# An antibody Fv against PTS mannose transporter subunit IIA

Target, PTS mannose transporter subunit IIA from Exiguobacterium: MEGTEELTLEQMAFMMILHSGNARSTIQEAIQTYKNGSYEAFEAQLATAREQLKEAHQTHFGQIQKEANGEKTDMSLLLLHAEDHLMSTQTMLDLTASLIEMMEQKIVNPNQEG

Starting Fv, with heavy (H:) and light (L:) chains each numbered sequentially and target residues left unprefixed: VH: EVQLVESGGGLVQPGGSLRLSCAASGFTDNNLPTSWVRQAPGKGLEWVSVIIIESYIKYADSVKGRFTISRHNSKNTLYLQMNSLRAEDTAVYYCARVYQLRDVWGQGTTVTVSS VL: DIVMTQSPSFLSASVGDRVTITCRASQGNAILFAWYQQKPGKAPKLLIYAASKLQSGVPSRFSGSGSGTEFTLTISSLQPEDFATYYCQQQTISEPLTFGQGTKLEIK

Co-folded model of the target and the binder:
């Protein structure tokens, strides 16, 4: 149960990139799964992508805690890249989920009217 | 169907130069962190270099000042420029990326530094 | 550079045995620690990252543990396909990403 290690800023940025990159790849695979006819399997893969992004967000939250405790953070292009990659992947996940849900609803209910 | 393919290896004299390439295909994210790792004949793995972004690059002490990693964004290609080559640089050189919770490695390209 | 020392360098075991490989870093408190498997003529394959997290697609008989400067890879029930050389790697990105010297595992 040892593991009270603290990540450096560089390690946090790398872990954010790693986890959000893995989520991005999982989202792309999920899209192919839906194209092959399985909405249920697509949803399971999206759940996996959400867990991968949760890891990235937990790392990001740790950095926020350090700044809230008065630790000054030097901005770097590495950190900016990591945050950009994380947020764009979150947007990609949310948009994919919304678009595929809409497509699924139209296939199932093609004449849906108010 | 993601793939990394190294090229540019060959036989070179001590003191010479060589440029390795790593071409990536099938990836949905072209800006993944990418490493060079080498393995001398009959020996273990030795990390050489990593690029996360163009402003965050690290090298092993054994190659600092002699090797330069770079990346061409529009060609999805990673390079390793190797100058002032020595006999101990003889190895199979791999490039590697993380993809879908898996690492992806190329097959390697062989560099032989010999008089 | 951080020196990564693996023990043992060579190991012979039977199918079904529990196998443990140890890696010690000369300094640091790396939490970002990885284990790789390499079969002859093949590129390495990541097994464990962040000291104890199992990479996707890796059998559950593989596990990693440790912290600070000492880390272990355990194979709970050795299979014939586990014949390989195993490497640890320190992944503290602000430091060199040094590999251990390797442990060659032979199956009897």
């Amino acid at each position: 149960m040892e593991g009270t290690e603290e990540l450096t800023l560089e390690q946090m940025a790398f872990m954010m990139i790693l986890h959000s990159g893995n989520a991005r790849s999982t989202i792309q695979e999920a899209i192919q799964t839906y194209k092959n006819g399985s909405y249920e399997a697509f949803e399971a893969q999206l759940a996996t992508a959400r867990e991968q992004l949760k890891e990235a967000h937990q790392t990001h939250f740790g950095q926020i805690q350090k700044e809230a405790n008065g630790e000054k953070t030097d901005m770097s292009l590495l950190l900016l890249h990591a945050e950009d990659h994380l947020m764009s992947t979150q947007t990609m996940l949310d948009l994919t989920a919304s678009l595929i849900e809409m497509m699924e609803q139209k296939i199932v209910n093609p004449n849906q009217e108010g | 169907e993601v793939q990394l393919v190294e090229s540019g290896g060959g036989l070179v004299q001590p003191g010479g130069s060589l440029r390795l390439s790593c071409a990536a295909s099938g990836f949905t994210d072209n800006n993944l962190p990418t490493s060079w790792v080498r393995q001398a004949p009959g020996k273990g793995l030795e990390w050489v270099s990593v690029i996360i972004i163009e402003s965050y690059i690290k090298y092993a002490d054994s190659v600092k000042g002699r090797f330069t990693i770079s990346r061409h964004n529009s060609k999805n290609t990673l390079y390793l420029q190797m100058n002032s080559l020595r006999a101990e640089d003889t190895a199979v050189y791999y490039c590697a990326r993380v993809y879908q919770l898996r690492d992806v490695w190329g097959q390697g390209t062989t560099v032989t530094v010999s008089s | 550079d951080i020196v990564m020392t693996q023990s043992p360098s060579f190991l012979s075991a039977s199918v079904g045995d529990r196998v443990t490989i140890t890696c010690r870093a000369s300094q640091g408190n790396a939490i970002l620690f990885a284990w790789y498997q390499q079969k002859p003529g093949k590129a390495p394959k990541l097994l464990i990252y962040a000291a104890s997290k199992l990479q996707s697609g890796v059998p559950s008989r593989f596990s990693g543990s440790g912290s600070g400067t000492e880390f272990t890879l355990t194979i709970s029930s050795l299979q014939p396909e586990d014949f390989a050389t195993y490497y640890c790697q320190q992944q503290t990105i602000s430091e060199p990403l040094t590999f251990g010297q390797g442990t060659k595992l032979e199956i009897k």

All structures and binding effects described here come from computation and are not experimental measurements.

## The heavy-chain loops and their light-chain neighbors

The first design, H:N31->S + H:P33->S, decreases predicted affinity. In the parent sequence, here the starting Fv, H:P33 of CDR-H1 rests against target F14, while H:N31 only grazes H81. The variant has no reliable pose. Serine offers an aromatic ring less nonpolar surface than proline does, which may contribute.

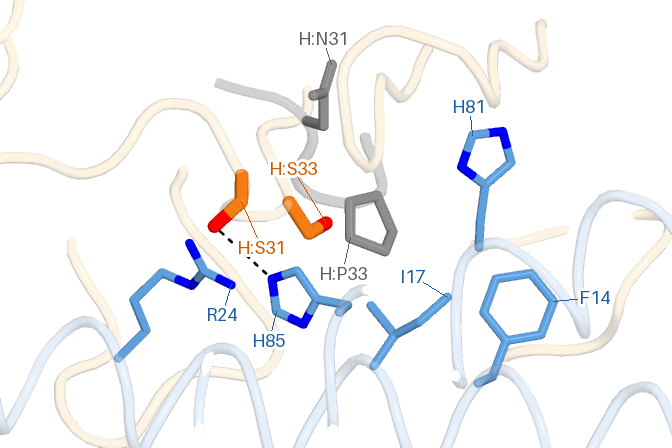
H:N31->S + H:P33->S near target F14, H81 and H85, with old side chains gray, new ones orange and target residues blue. Throughout, dashed lines are the polar contacts of just the one model drawn; some don't hold up in repeat predictions, and the text doesn't count them.

With H:P33->Y + H:I52->K, predicted affinity decreases sharply. Both original residues lie against F14, and H:I52 of CDR-H2 also meets L78. The new contacts cannot be modelled with confidence, but a bulky ring and a charged lysine are plausibly poor fits for this hydrophobic patch.

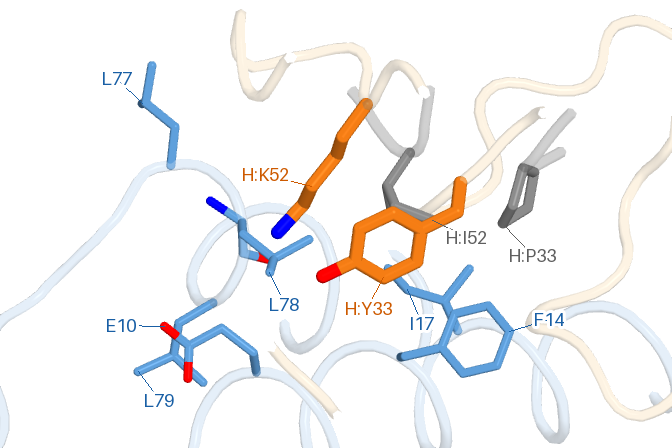
H:P33->Y + H:I52->K laid onto the earlier pose, near target F14, I17 and L78.

Predicted affinity decreases for H:S55->D + L:L32->H. Originally H:S55 brushes L77, and L:L32 of CDR-L1 sits against M15. Each mutation brings a more polar group to a nonpolar partner, a possible cost, though no dependable pose emerges to show it.

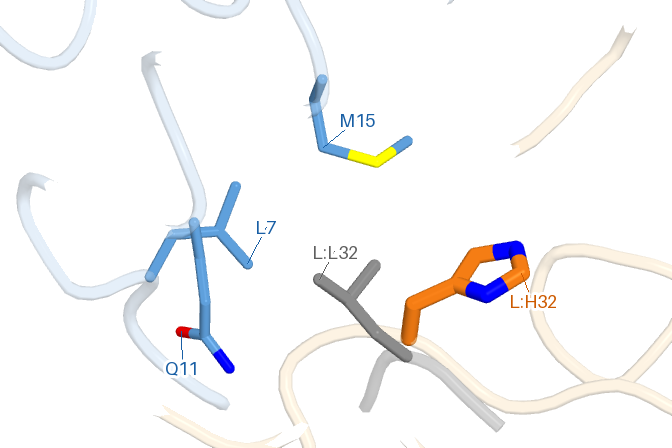
L:L32->H laid onto the earlier pose, near target L7, Q11 and M15.

H:Y56->F + H:L101->I leaves predicted affinity about the same. Without its hydroxyl, H:F56 keeps L78 but leaves E10. In CDR-H3, H:I101 still touches N22 but lacks the leucine's backbone hydrogen bond to it, and L:L32 separates from M15. These contacts appear dispensable in this setting, and neither mutation is kept.

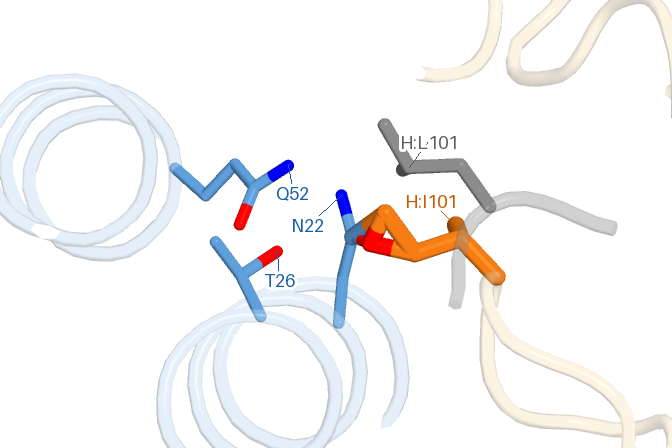
H:L101->I beside target N22, T26 and Q52.

The pair H:T28->N + H:D29->G decreases predicted affinity. H:T28 hardly reaches Q28, but H:D29 forms a salt bridge with R24 and a hydrogen bond with H85. Glycine can supply neither side-chain interaction, making it the likelier cause, although the variant's pose is uncertain.

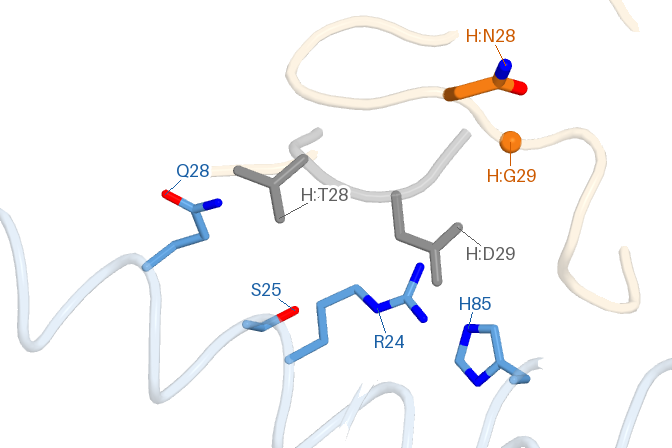
H:T28->N + H:D29->G laid onto the earlier pose, near target R24, Q28 and H85.

## CDR-L3 and the surface around Q11

L:Q91->D + L:T92->N brings a large increase in predicted affinity. Position L:91 has no persistent target contact before or after. At L:92, threonine's packing against Q11 gives way to a backbone hydrogen bond. Across the interface, H:N31 gains a hydrogen bond to H81, and both it and H:D29 settle against H85, while H:L101 loses its backbone bond to N22. The spread of changes suggests that the whole Fv sits differently, and neither mutation can be credited alone. Both enter the parent sequence.

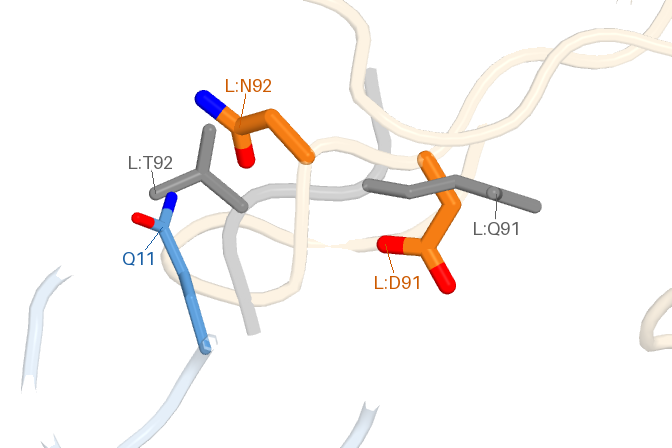
L:Q91->D + L:T92->N beside target Q11.

For H:I53->L + L:I93->F, predicted affinity decreases. H:L53 retains H81 but exchanges L77 for I17 and L78. The phenylalanine at L:93 keeps the isoleucine's contacts with Q11, F14 and M15 but loses E10. Although H:L32 gains G21, H:I52 leaves L78 and H:S55 leaves L77. Side-chain shape therefore seems to matter even when hydrophobic character is preserved.

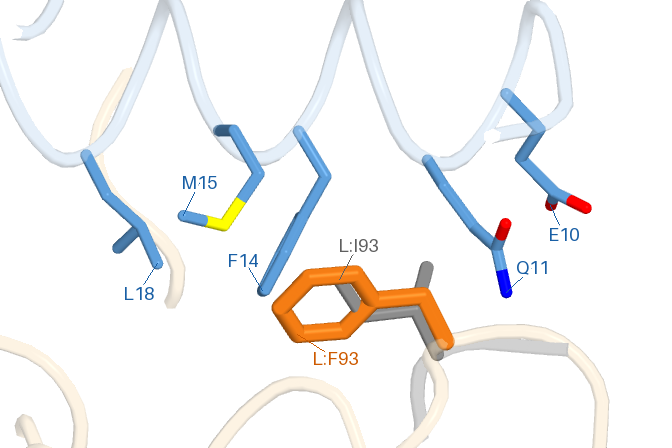
L:I93->F among target E10, Q11, F14, M15 and L18.

## Polar contacts at R24 and E10

Combining H:D29->Q + H:Y56->R decreases predicted affinity. Neutral H:Q29 hydrogen-bonds to Q28, abandoning the aspartate's links to R24 and H85. H:R56 turns the tyrosine's hydrogen bond with E10 into a salt bridge and keeps L78, but loses F14. H:N31 also gives up its bond to H81. The new charge pair evidently does not offset the losses, and as with glycine, removing the H:29 carboxylate is a likely contributor.

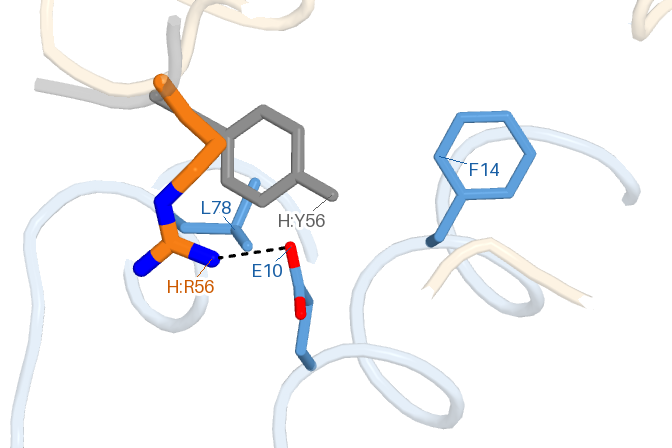
H:Y56->R near target E10, F14 and L78.

## Nonpolar packing and the approach to N22

Predicted affinity barely moves with H:S55->L + L:I31->L. Leucine at H:55 extends the serine's L77 contact to L78 and H81, while L:31 shifts from M15 to L7 and Q11. Meanwhile H:I52 loses L78, H:I53 loses L77, and H:Y56 loses its bond to E10. The larger residue seems to take over its neighbors' packing with no net gain, and the parent sequence stands.

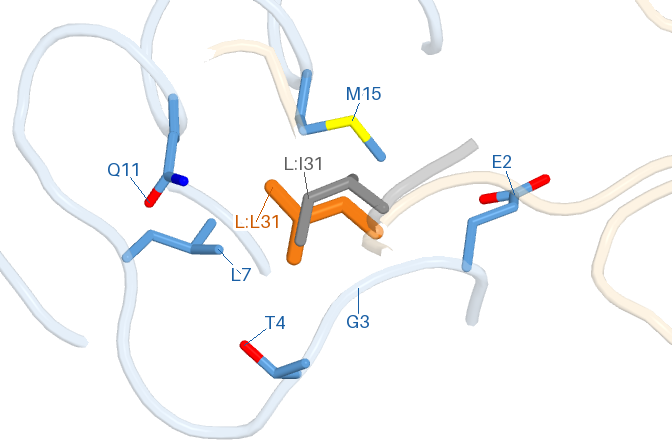
L:I31->L near target L7, Q11 and M15.

H:Q100->R + L:I93->L decreases predicted affinity. The CDR-H3 glutamine hydrogen-bonds to N22, which arginine only skims, and H:L101 also leaves N22. Like phenylalanine before it, leucine at L:93 holds Q11, F14 and M15 but misses E10. Again H:I52 and H:S55 lose L78 and L77, hinting that isoleucine at L:93 helps position the Fv.

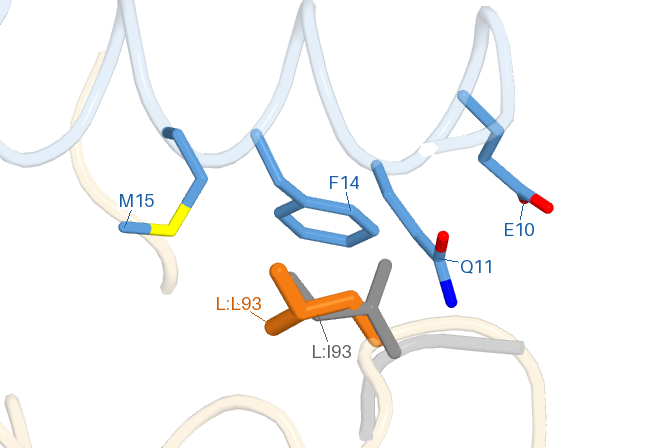
L:I93->L among target E10, Q11, F14 and M15.

## CDR-H1 at H81 and H85

H:N31->Y + H:Q100->R has little effect on predicted affinity and is not retained. H:Y31 stays against H81, now hydrogen-bonding through the backbone, but no longer meets H85. H:R100 has no lasting contact, while H:L101 regains its backbone bond to N22. Arginine is thus tolerated here, which points toward L:I93->L in the previous design, although tyrosine could be masking a cost.

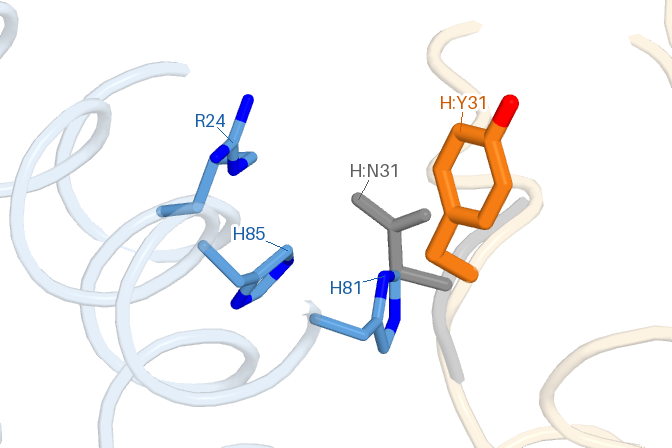
H:N31->Y near target R24, H81 and H85.

With H:N31->D + H:D103->Y, predicted affinity increases. H:D31 remains against H81 but lacks the asparagine's hydrogen bond and H85 contact. Neither residue at H:103 steadily touches the target. Elsewhere, H:T28 replaces H:F27 at Q28, H:D29 adds packing against R24 and H:V98 reaches L18, while H:I52 leaves F14 and I17. An acid may suit the neighborhood of R24 and the histidines, but the direct contacts do not explain the gain. Both mutations join the parent sequence.

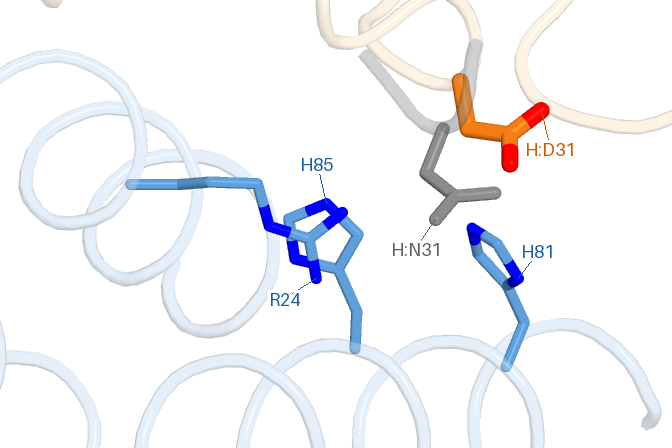
H:N31->D near target R24, H81 and H85.

## F14 and the helix that carries it

Predicted affinity decreases steeply for H:I52->T + L:S94->G. The smaller, more polar H:T52 touches F14 in place of L78. L:S94 had hydrogen-bonded to E10 and Q11, whereas glycine merely brushes E10 and F14. H:Y56 gains F14, but L:I31 and L:D91 lose it, and the salt bridge from H:D29 to R24 breaks. Losing nonpolar bulk and a hydroxyl together may unseat the wider interface.

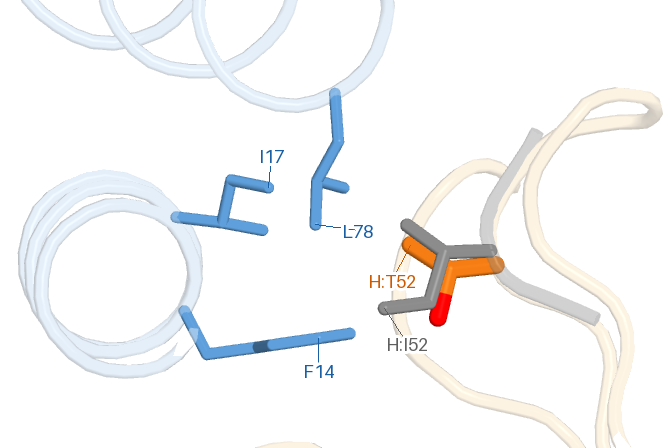
H:I52->T near target F14, I17 and L78.

H:Y99->P + L:N92->K also produces a large decrease in predicted affinity. Position H:99 makes only glancing contacts as either residue, but L:K92 loses the backbone hydrogen bond to Q11. H:Q100 loses a hydrogen bond to E29, H:K58 its salt bridge to E10, and H:L32 its contact with I17. Proline may distort CDR-H3, or lysine may disturb CDR-L3; the pair does not separate these possibilities.

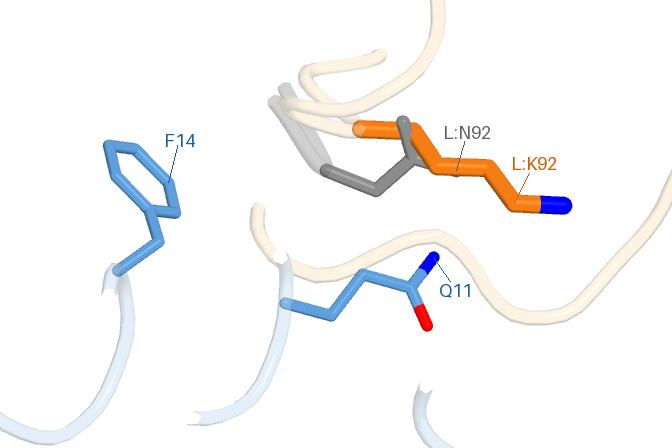
L:N92->K near target Q11 and F14.

## The edges at L77 and E10

H:I53->T + H:S55->I leaves predicted affinity essentially unchanged. H:T53 keeps H81 but releases L77, while H:I55 expands from L77 onto L78 and H81, as leucine did. The packing appears to be redistributed within CDR-H2. L:N92 also loses its bond to Q11, so that bond alone is unlikely to explain the earlier gain. The parent sequence stays.

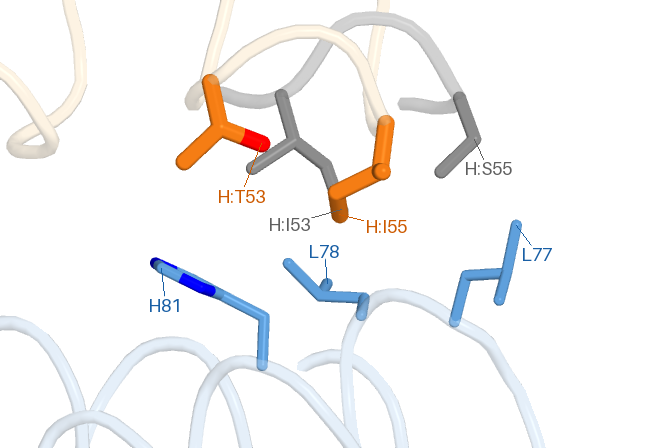
H:I53->T + H:S55->I beside target L77, L78 and H81.

For H:K58->R + L:N29->D, predicted affinity holds roughly level. Arginine preserves the lysine's salt bridge with E10. In CDR-L1, L:D29 hydrogen-bonds to Q11, which asparagine only grazed, but L:S94 loses its bond to E10. The exchange appears even, and neither mutation is adopted.

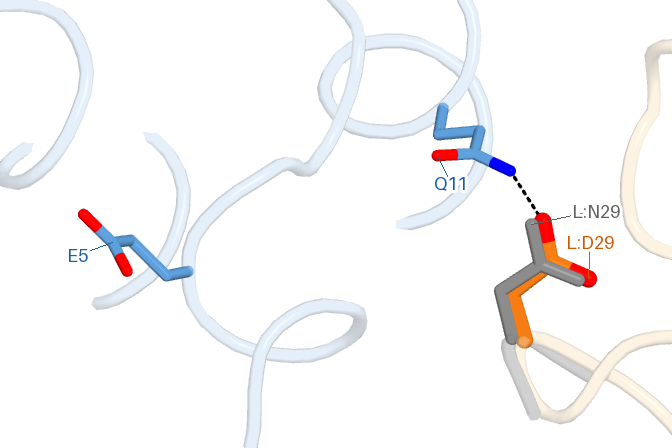
L:N29->D near target E5 and Q11.

## The assembled interface

The best design carries H:N31->D + H:D103->Y + L:Q91->D + L:T92->N. Its predicted affinity is far higher than that of the starting Fv, and its modelled interface is moderately confident.

Final sequence: VH: EVQLVESGGGLVQPGGSLRLSCAASGFTDNDLPTSWVRQAPGKGLEWVSVIIIESYIKYADSVKGRFTISRHNSKNTLYLQMNSLRAEDTAVYYCARVYQLRYVWGQGTTVTVSS VL: DIVMTQSPSFLSASVGDRVTITCRASQGNAILFAWYQQKPGKAPKLLIYAASKLQSGVPSRFSGSGSGTEFTLTISSLQPEDFATYYCQQDNISEPLTFGQGTKLEIK

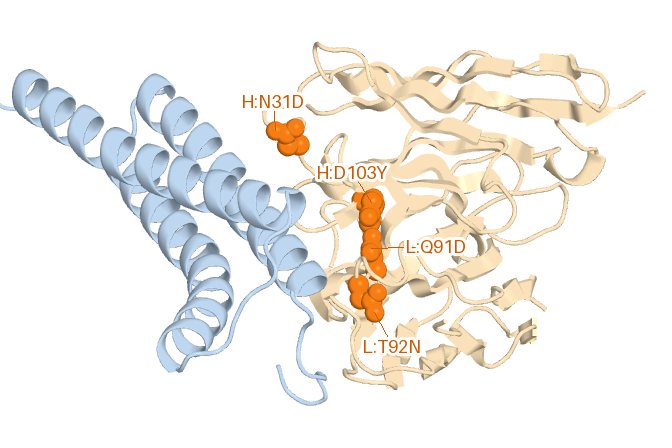
The final complex, with the target pale blue, the binder pale orange and side chains that differ from the start as orange spheres.

The predictions favor well-fitted nonpolar side chains over the target's hydrophobic helical surface: proline at H:33 against F14 and L18, isoleucine at H:52 against L78, and isoleucine at L:93 across E10, Q11 and F14. H:V98, H:L101 and L:L32 add cover at L18. Near L77, H:55 accepts serine, leucine or isoleucine, with no net predicted gain from the larger residues.

Around this patch, they favor an acid at H:29 for R24 and H85, lysine or arginine at H:58 for E10, serine at L:94 for E10 and Q11, and an aromatic ring at H:56. The combinations L:D91 with L:N92, and H:D31 with H:Y103, are favored as pairs, since no design isolates their members.

Although each was tested alongside another mutation, the changes to avoid on these predictions are loss of the H:29 carboxylate, replacement of H:P33 or L:I93, polar or charged residues at H:52, aspartate at H:55, histidine at L:32, glycine at L:94, and proline at H:99 combined with lysine at L:92.